Antibody Substitutions Against a STAS/SEC14 Domain-Containing Protein

The target is a STAS/SEC14 domain-containing protein from Flavobacteriaceae: MFQSLKNSPFYKEAFNQLSYSFGTFYLFPGFVVAEINEGVVFSWEDHGKTVTEDIGNLYDENGEGLIYITNRVHNYSVNPIGWLQFYKSKYKLKAYVIVTYSKKGYSNTLLEKLFMSANIYRFTALEKAIEWAKKECLVSTSN

The starting antibody Fv, with heavy (HC) and light (LC) chains each numbered sequentially: VH: QVQLVQSGAEVKKPGSSVKVSCKASGGKLSLHSISWVRQAPGQGLEWMGGINPIRDTTNYAQKFQGRVTITADESTSTAYMELSSLRSEDTAVYYCARIESHPFVLEFWGQGTLVTVSS VL: DIQMTQSPSSLSASVGDRVTITCRASQSINRMLNWYQQKPGKAPKLLIYAAHNLASGVPSRFSGSGSGTDFTLTISSLQPEDFATYYCQQFLSKPYTFGQGTKVEIK

The predicted pose of the binder on its target:
């Protein structure tokens, strides 16, 4: 059973991939799957701003935002104040989807909930999260 | 359902300018990224440029840089393309098309506006 | 600019034939390619986006494949309504260039 997107049947469905020293982002129609490296402290200034600008340029995003799937195959943390800067920069998410495989992985997400304005969904299998995201994109593709 | 309705056909003299409008209507009226694509008689499609009014950015193909201006009025859900210093080779059908929230795709197209440049 | 080259420029085929149109990019564009259909006097219509995905309402006889520089549009069983000109378009970088088109004619 796969946990990483690269080892999944979905890898070939991504239309692009953005690779950084701190993680990899797989781009799909209507959603993104992010896999951040072990031990990273993800912040707006060091990571999030660049990624957000790069993704925004490729999607030419409307006001609805994308579904963002964080596939937590590695343990990392998020400086949750970074979400305030994300929203101040006029970006938004259609949904924030968390895929975790351990109790520690889930615990690392708790403070983000205080700053997240999008609906939050949790899955313990990457396949289920992607299947859910595909269904959500079909419903809203013409909005 | 979103519809893009363009202004009517125009006949112009060389050296003049033309401004084509593209109004989004039907359903919820919001203006997202709009591209302009032209097609000369018997020829292929040519991307001219586009505007993202949410990000307040415009981009033009180098071939048209300096002659094309693309603008949008969000209050009327209308985009405009103005092409100056017209020449006979600018005779074409000009299309507006709307980009969706996915990757860049031109899913909704206007009906096209024929611009004829002749003396 | 990224150049997109389609092949063939035109083709003739019979109803029921399998038709294959190719598109080559001058550099890798991953899967960032769309296919459009245009009938005479009409605006283009999106067929396939991001190389492989059928647009809403497009018949399943249309399919797209490819990644990197080489892409293919396939019509598995050509129908009378499929005679049209087909265009690929890259969306990796601006300007978002189109291929020159492939005209499909029914014998």
């Amino acid at each position: 059973m796969f946990q990483s997107l690269k080892n999944s049947p979905f890898y070939k469905e991504a239309f692009n991939q953005l690779s950084y020293s701190f993680g990899t982002f797989y781009l799909f129609p209507g959603f993104v799957v992010a896999e951040i490296n072990e031990g990273v402290v993800f912040s707006w200034e060091d990571h999030g701003k660049t990624v957000t600008e790069d993704i925004g340029n490729l999607y030419d995003e409307n006001g609805e935002g994308l579904i963002y799937i964080t596939n937590r195959v590695h343990n990392y943390s998020v400086n949750p104040i970074g979400w305030l800067q994300f929203y101040k920069s006029k970006y938004k998410l259609k949904a924030y989807v968390i895929v975790t495989y351990s109790k520690k992985g889930y615990s690392n997400t708790l403070l983000e909930k205080l700053f997240m304005s999008a609906n939050i969904y949790r899955f313990t299998a990457l396949e289920k999260a992607i299947e859910w995201a595909k269904k959500e994109c079909l419903v809203s593709t013409s909005n | 359902q979103v519809q893009l309705v363009q202004s009517g056909a125009e006949v112009k003299k060389p050296g003049s300018s033309v401004k084509v409008s593209c109004k989004a209507s039907g359903g919820k009226l919001s203006l997202h990224s709009i591209s302009w694509v032209r097609q000369a008689p018997g020829q292929g499609l040519e991307w001219m440029g586009g505007i993202n009014p949410i990000r307040d950015t415009t981009n033009y193909a180098q071939k048209f840089q300096g002659r094309v201006t693309i603008t949008a009025d969000e209050s009327t859900s209308t985009a405009y393309m103005e092409l100056s210093s017209l020449r006979s080779e600018d005779t074409a059908v000009y299309y507006c098309a709307r980009i969706e929230s996915h990757p860049f795709v031109l899913e909704f197209w206007g009906q096209g506006t024929l611009v004829t440049v002749s003396s | 600019d990224i150049q997109m080259t389609q092949s063939p420029s035109s083709l003739s085929a019979s109803v029921g034939d399998r038709v294959t149109i190719t598109c080559r990019a001058s550099q890798s564009i991953n899967r960032m390619l769309n296919w459009y259909q245009q009938k005479p006097g009409k605006a283009p219509k999106l067929l396939i986006y991001a190389a492989h995905n059928l647009a809403s309402g497009v018949p399943s006889r249309f399919s797209g494949s490819g990644s990197g520089t080489d892409f293919t549009l396939t019509i598995s069983s050509l129908q009378p309504e499929d005679f049209a000109t087909y265009y690929c378009q890259q969306f990796l970088s601006k300007p978002y260039t189109f291929g020159q088109g492939t005209k499909v004619e029914i014998k």

All structures and changes in binding here come from computation, not measurement.

1. What do HC Ile54Gly and HC Arg55Leu do in CDR-H2, where the isoleucine rests against target Asn62 and the arginine against target Tyr91? They are predicted to impair binding severely, and the starting antibody remains the working design. No reliable complex emerges. Losing bulk or charge could be responsible, but the two cannot be separated.

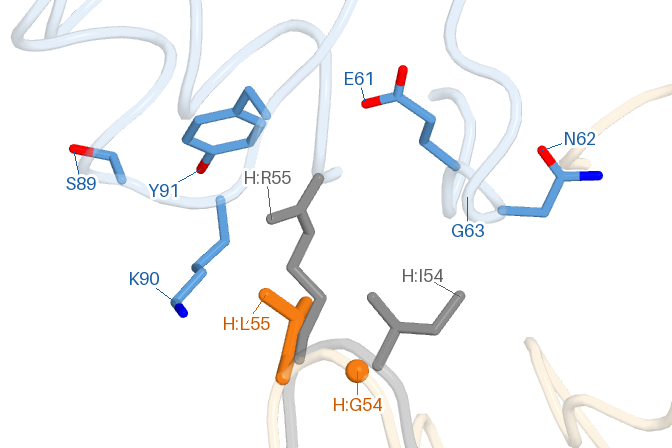
HC Ile54Gly and Arg55Leu are overlaid on the earlier pose near target Asn62 and Tyr91, with old side chains gray, new ones orange and target residues blue. These views use one predicted model apiece and draw its polar contacts as dashes; the text follows the consensus of the predictions, so the two can differ.

2. How does HC Ile99Lys fare, replacing a CDR-H3 isoleucine that lies against target Asp60? Computed binding goes up, and this candidate becomes the working design. The lysine forms a salt bridge with target Glu61 and a hydrogen bond to the target's Tyr59 backbone. HC Arg55 leaves target Tyr91 for Asp60 and Glu61, while HC Asn52 bonds to the Asp60 backbone. This acidic loop probably suits a positive side chain better than a hydrocarbon.

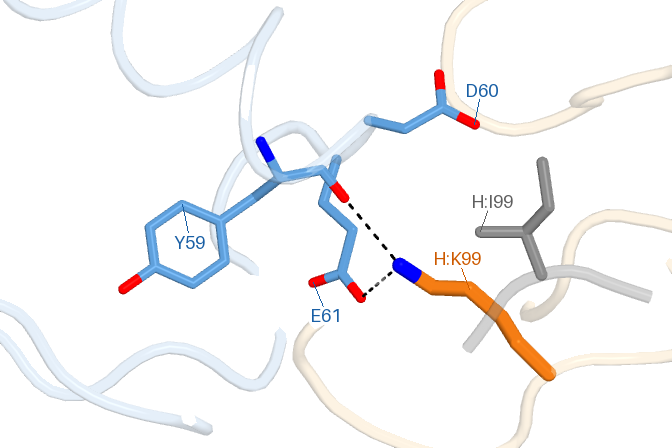
HC Ile99Lys is shown with target Tyr59, Asp60 and Glu61.

3. What follows from HC Ser33Asp, Lys99Met and Glu107Ala? The CDR-H1 serine grazes target Asp60, the lysine pairs with target Glu61, and the CDR-H3 glutamate has no lasting partner. Computed binding falls sharply, so none is kept. The complex cannot be placed with confidence. Removing a positive charge and adding a negative one beside the acidic loop is a plausible cause.

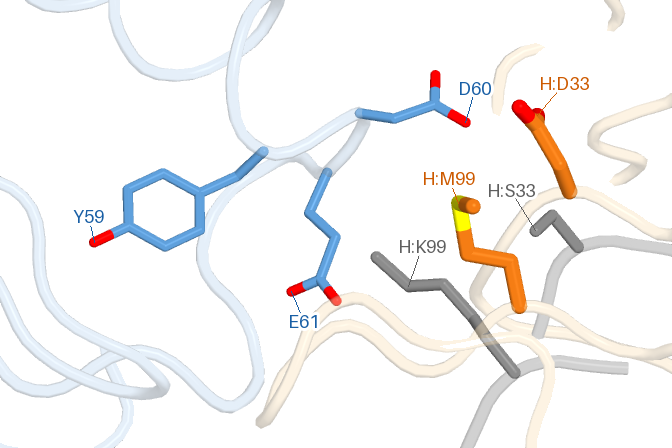
HC Lys99Met and Ser33Asp are overlaid on the earlier pose beside target Tyr59, Asp60 and Glu61.

4. What about LC His52Ile and Asn53Tyr in CDR-L2, where the histidine only brushes target Lys12 and Glu13, and the asparagine target Pro29? The pair is predicted to improve binding and joins the working design. The isoleucine settles against target Glu13, while the tyrosine bonds to that residue's backbone and covers Pro29. Firmer contact at these sites probably helps, though neither substitution is tested alone.

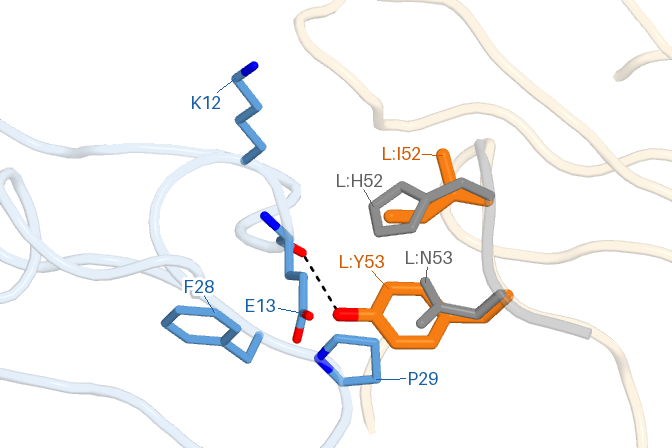
LC His52Ile and Asn53Tyr appear with target Lys12, Glu13, Phe28 and Pro29.

5. What happens with HC Lys28Leu, LC Met32Tyr and LC Ala50Tyr? The CDR-H1 lysine makes no steady contact, the CDR-L1 methionine touches target Phe15, Asn16 and Leu58, and the CDR-L2 alanine also meets Phe15. Predicted binding drops steeply, and the candidate is discarded. No dependable pose is found; two new rings may overcrowd the space around target Phe15.

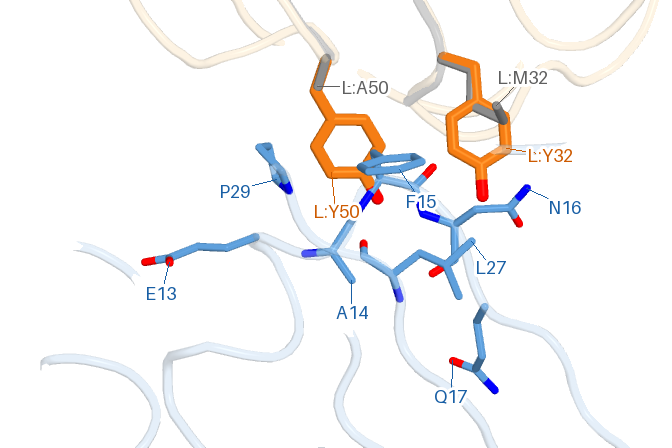
LC Met32Tyr and Ala50Tyr are overlaid on the earlier pose near target Phe15, Asn16 and Pro29.

6. How do HC His102Phe and LC Tyr49Pro affect the complex? The CDR-H3 histidine sits among target Gly30, Tyr59, Glu61, Gly65 and Leu66, hydrogen-bonding to Gly30, Glu61 and Leu66; the framework tyrosine leans on target Pro29. The pair is predicted to impair binding greatly and is dropped. The phenylalanine makes only glancing contact, and the proline nothing steady. Lost hydrogen bonds or a framework distorted by proline could explain it.

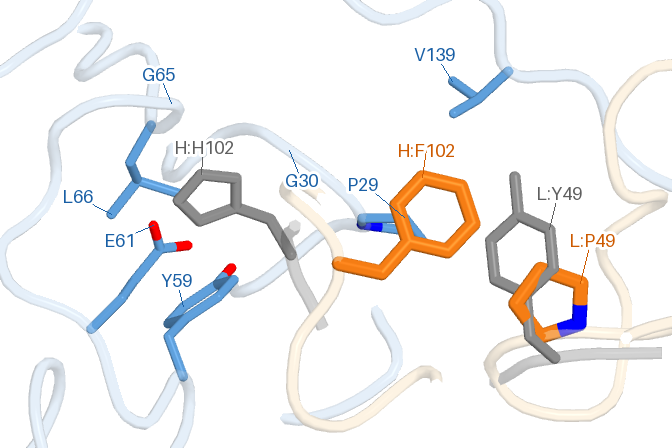
HC His102Phe and LC Tyr49Pro are shown with target Pro29, Gly30, Tyr59, Glu61 and Leu66.

7. What does HC His102Gly do alone, removing that same histidine side chain? Computed binding is essentially unchanged, and the working design stays. The glycine's backbone still bonds to target Glu61, and HC Ser33 gains a hydrogen bond to target Asp60. Despite its many contacts, the histidine ring appears dispensable.

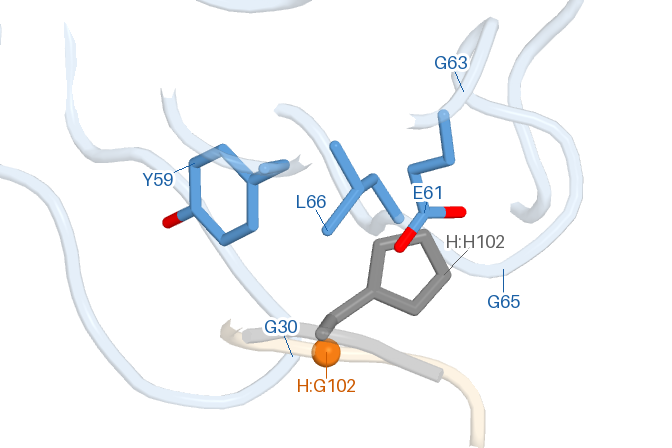
HC His102Gly is shown among target Gly30, Tyr59, Glu61, Gly65 and Leu66.

8. And if HC His102Gly comes with HC Pro103Ile and Phe104Asn? Next to the histidine in CDR-H3, the proline contacts target Phe15 and Pro29, and the phenylalanine skims target Tyr59 and Asp60. Computed binding rises, and all three enter the working design. The glycine's backbone bonds to target Gly30 and Glu61, the isoleucine takes over the proline's partners, and the asparagine stays peripheral. HC Ile54 also reaches target Glu64. Since glycine alone is neutral, the gain seems to need one or both neighboring substitutions, perhaps through a better-fitting loop.

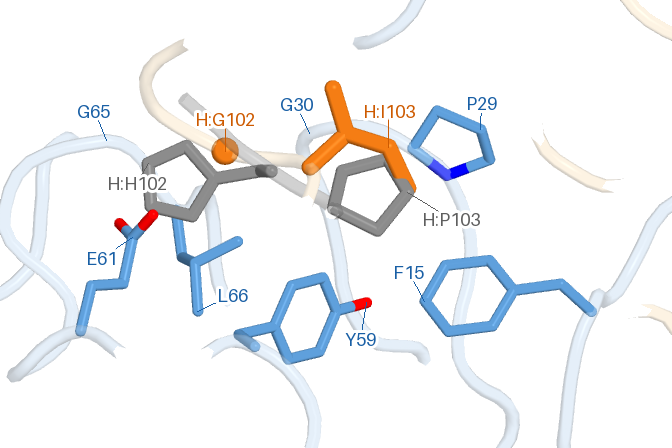
HC His102Gly and Pro103Ile appear with target Phe15, Pro29, Gly30 and Glu61.

9. What comes of HC Asn52Met, HC Gly102Asn and LC Lys94Leu? The CDR-H2 asparagine hydrogen-bonds to target Asp60, the CDR-L3 lysine forms a salt bridge with it, and the glycine bonds to target Gly30 and Glu61. A large fall in computed binding rules the candidate out. The methionine merely lies against Glu61, the leucine has no stable partner, and the new asparagine keeps the Gly30 bond but not the Glu61 bond. Stripping several polar contacts from the acidic loop at once is the likely cost.

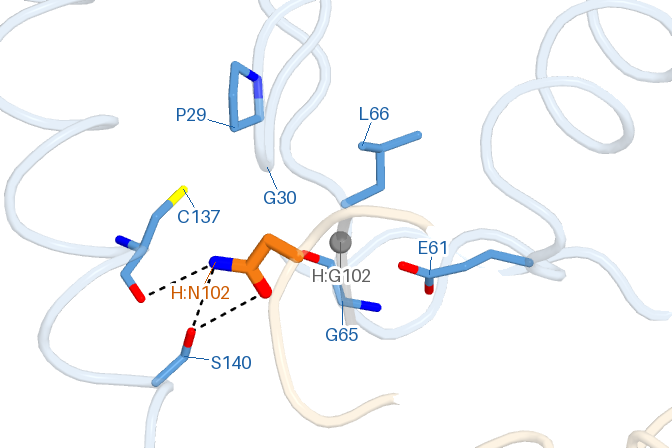
HC Gly102Asn is shown near target Pro29, Gly30, Glu61 and Leu66.

10. Where do HC Ile54Val, HC Glu100Leu and LC Tyr49Arg lead? The isoleucine touches target Asn62 and Glu64, the CDR-H3 glutamate target Thr141, and the tyrosine target Pro29. Predicted binding holds about level, and they are not adopted. The valine keeps only Asn62, the leucine grazes target Glu61, and the arginine brushes target Leu138 and Val139. The lost contacts seem to matter little.

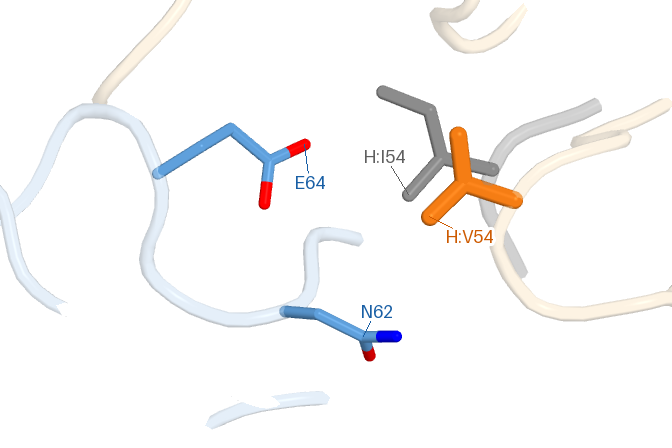
HC Ile54Val is shown beside target Asn62 and Glu64.

11. What is the effect of HC Glu100Gly, at the target Thr141 contact, with LC Leu92Ile, where CDR-L3 lightly touches target Asn16 and Leu58? Computed binding hardly moves, leaving the working design as it is. The isoleucine keeps the same faint contacts, and the glycine just reaches target Glu61. The salt bridge from LC Lys94 to target Asp60 also disappears, suggesting that it is not essential by itself.

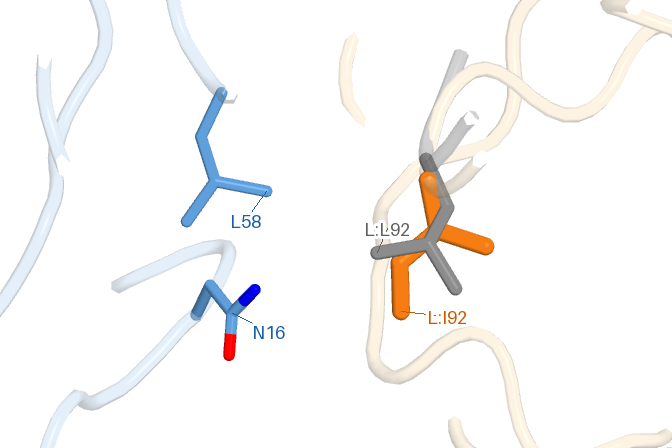
LC Leu92Ile is shown with target Asn16 and Leu58.

12. How do HC Gly102Ala, LC Tyr53Arg and LC Leu92Thr perform together? The glycine bonds to target Gly30 and Glu61, the tyrosine engages target Glu13 and Pro29, and the leucine skims target Asn16 and Leu58. They are predicted to impair binding heavily and are set aside. The arginine keeps the tyrosine's contacts and adds a salt bridge to Glu13, while the threonine only grazes Leu58. The alanine loses both backbone bonds, and HC Lys99 its salt bridge to target Glu61. A displaced CDR-H3 may be responsible, though no substitution is isolated.

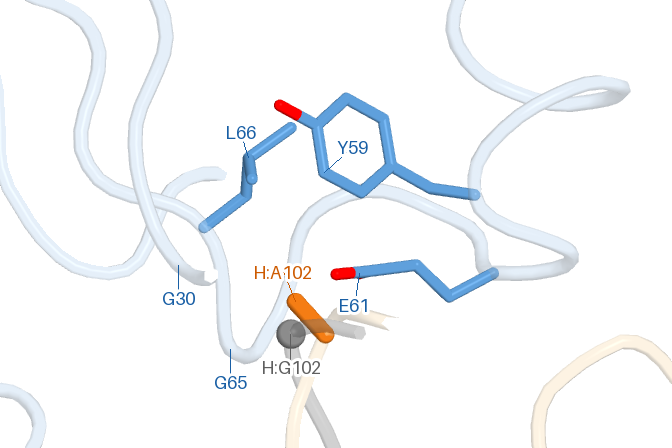
HC Gly102Ala appears among target Gly30, Tyr59, Glu61, Gly65 and Leu66.

13. What does LC Met32Val do, shortening the side chain that meets target Phe15, Asn16 and Leu58? Computed binding goes far down, so methionine stays. The valine retains Phe15 and Asn16 but misses Leu58. LC Phe91 also loses target Phe15, and HC Arg55 its salt bridge to target Asp60. Methionine's long, flexible chain probably fills this site in a way a short, branched one cannot.

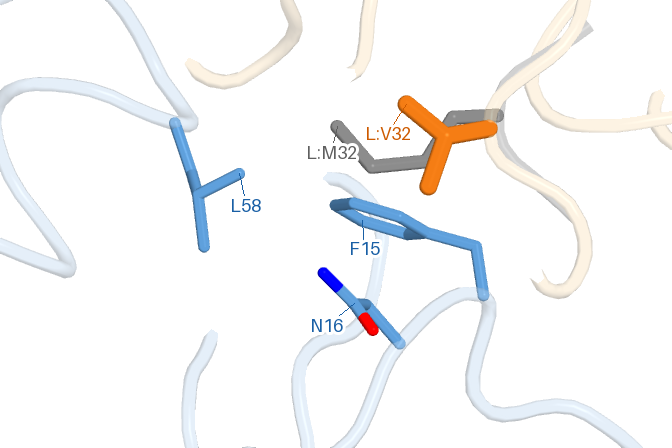
LC Met32Val is shown with target Phe15, Asn16 and Leu58.

14. How does LC Tyr53Gln fare, replacing the ring that covers target Pro29 and bonds to the target's Glu13 backbone? Predicted binding is much the same, and tyrosine is retained. The glutamine only brushes both residues, while HC Ser101 gains a bond to the target's Gly65 backbone. Either that compensates or the ring contributes little in this design.

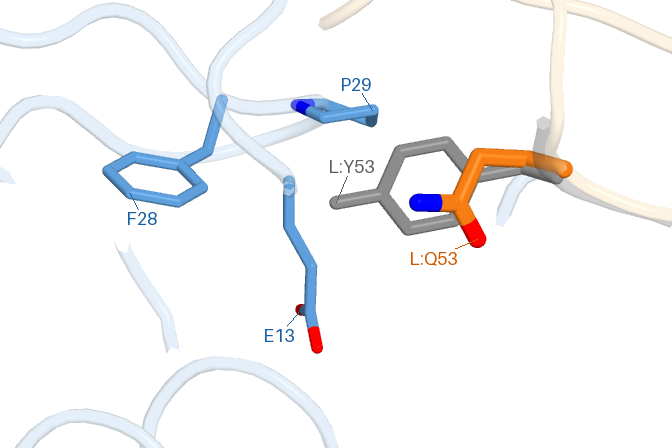
LC Tyr53Gln is shown near target Glu13, Phe28 and Pro29.

The best design overall is candidate 8, predicted to bind far better than the start. It carries HC Ile99Lys, His102Gly, Pro103Ile and Phe104Asn, with LC His52Ile and Asn53Tyr: VH: QVQLVQSGAEVKKPGSSVKVSCKASGGKLSLHSISWVRQAPGQGLEWMGGINPIRDTTNYAQKFQGRVTITADESTSTAYMELSSLRSEDTAVYYCARKESGINVLEFWGQGTLVTVSS VL: DIQMTQSPSSLSASVGDRVTITCRASQSINRMLNWYQQKPGKAPKLLIYAAIYLASGVPSRFSGSGSGTDFTLTISSLQPEDFATYYCQQFLSKPYTFGQGTKVEIK

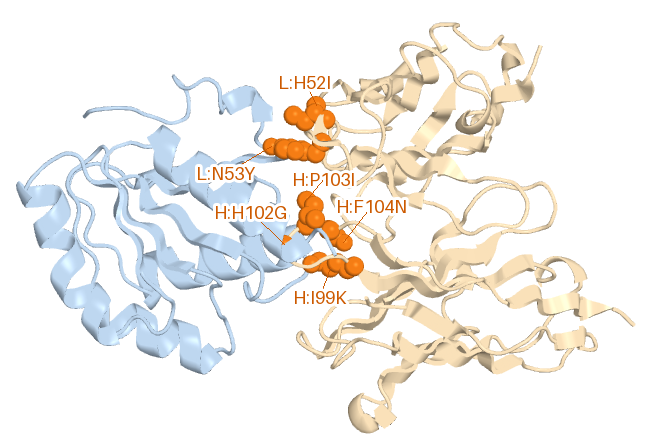
The final complex shows the target in pale blue, the binder in pale orange and the substituted side chains as orange spheres.

What, then, does this target want? The predictions favor positive and hydrogen-bonding side chains around its Asp60 and Glu61: above all HC Lys99, supported by HC Arg55, Asn52 and Ser33. Its Phe15 and Pro29 suit close nonpolar packing from HC Ile103 and LC Met32, Ala50 and Phe91, with the methionine's reach apparently important. LC Asn30 and Arg31 add hydrogen bonds along target residues 12 to 16. At HC 102, backbone bonding seems to count for more than bulk, and glycine suffices. HC 100 and LC 49 and 53 tolerate some variation.

The predictions disfavor shortening LC Met32 to valine. On the less certain evidence of combined substitutions, they also argue against crowding target Phe15 with rings, disturbing the backbone bonds at HC 102, and presenting acidic or oily side chains in place of the acidic loop's polar partners.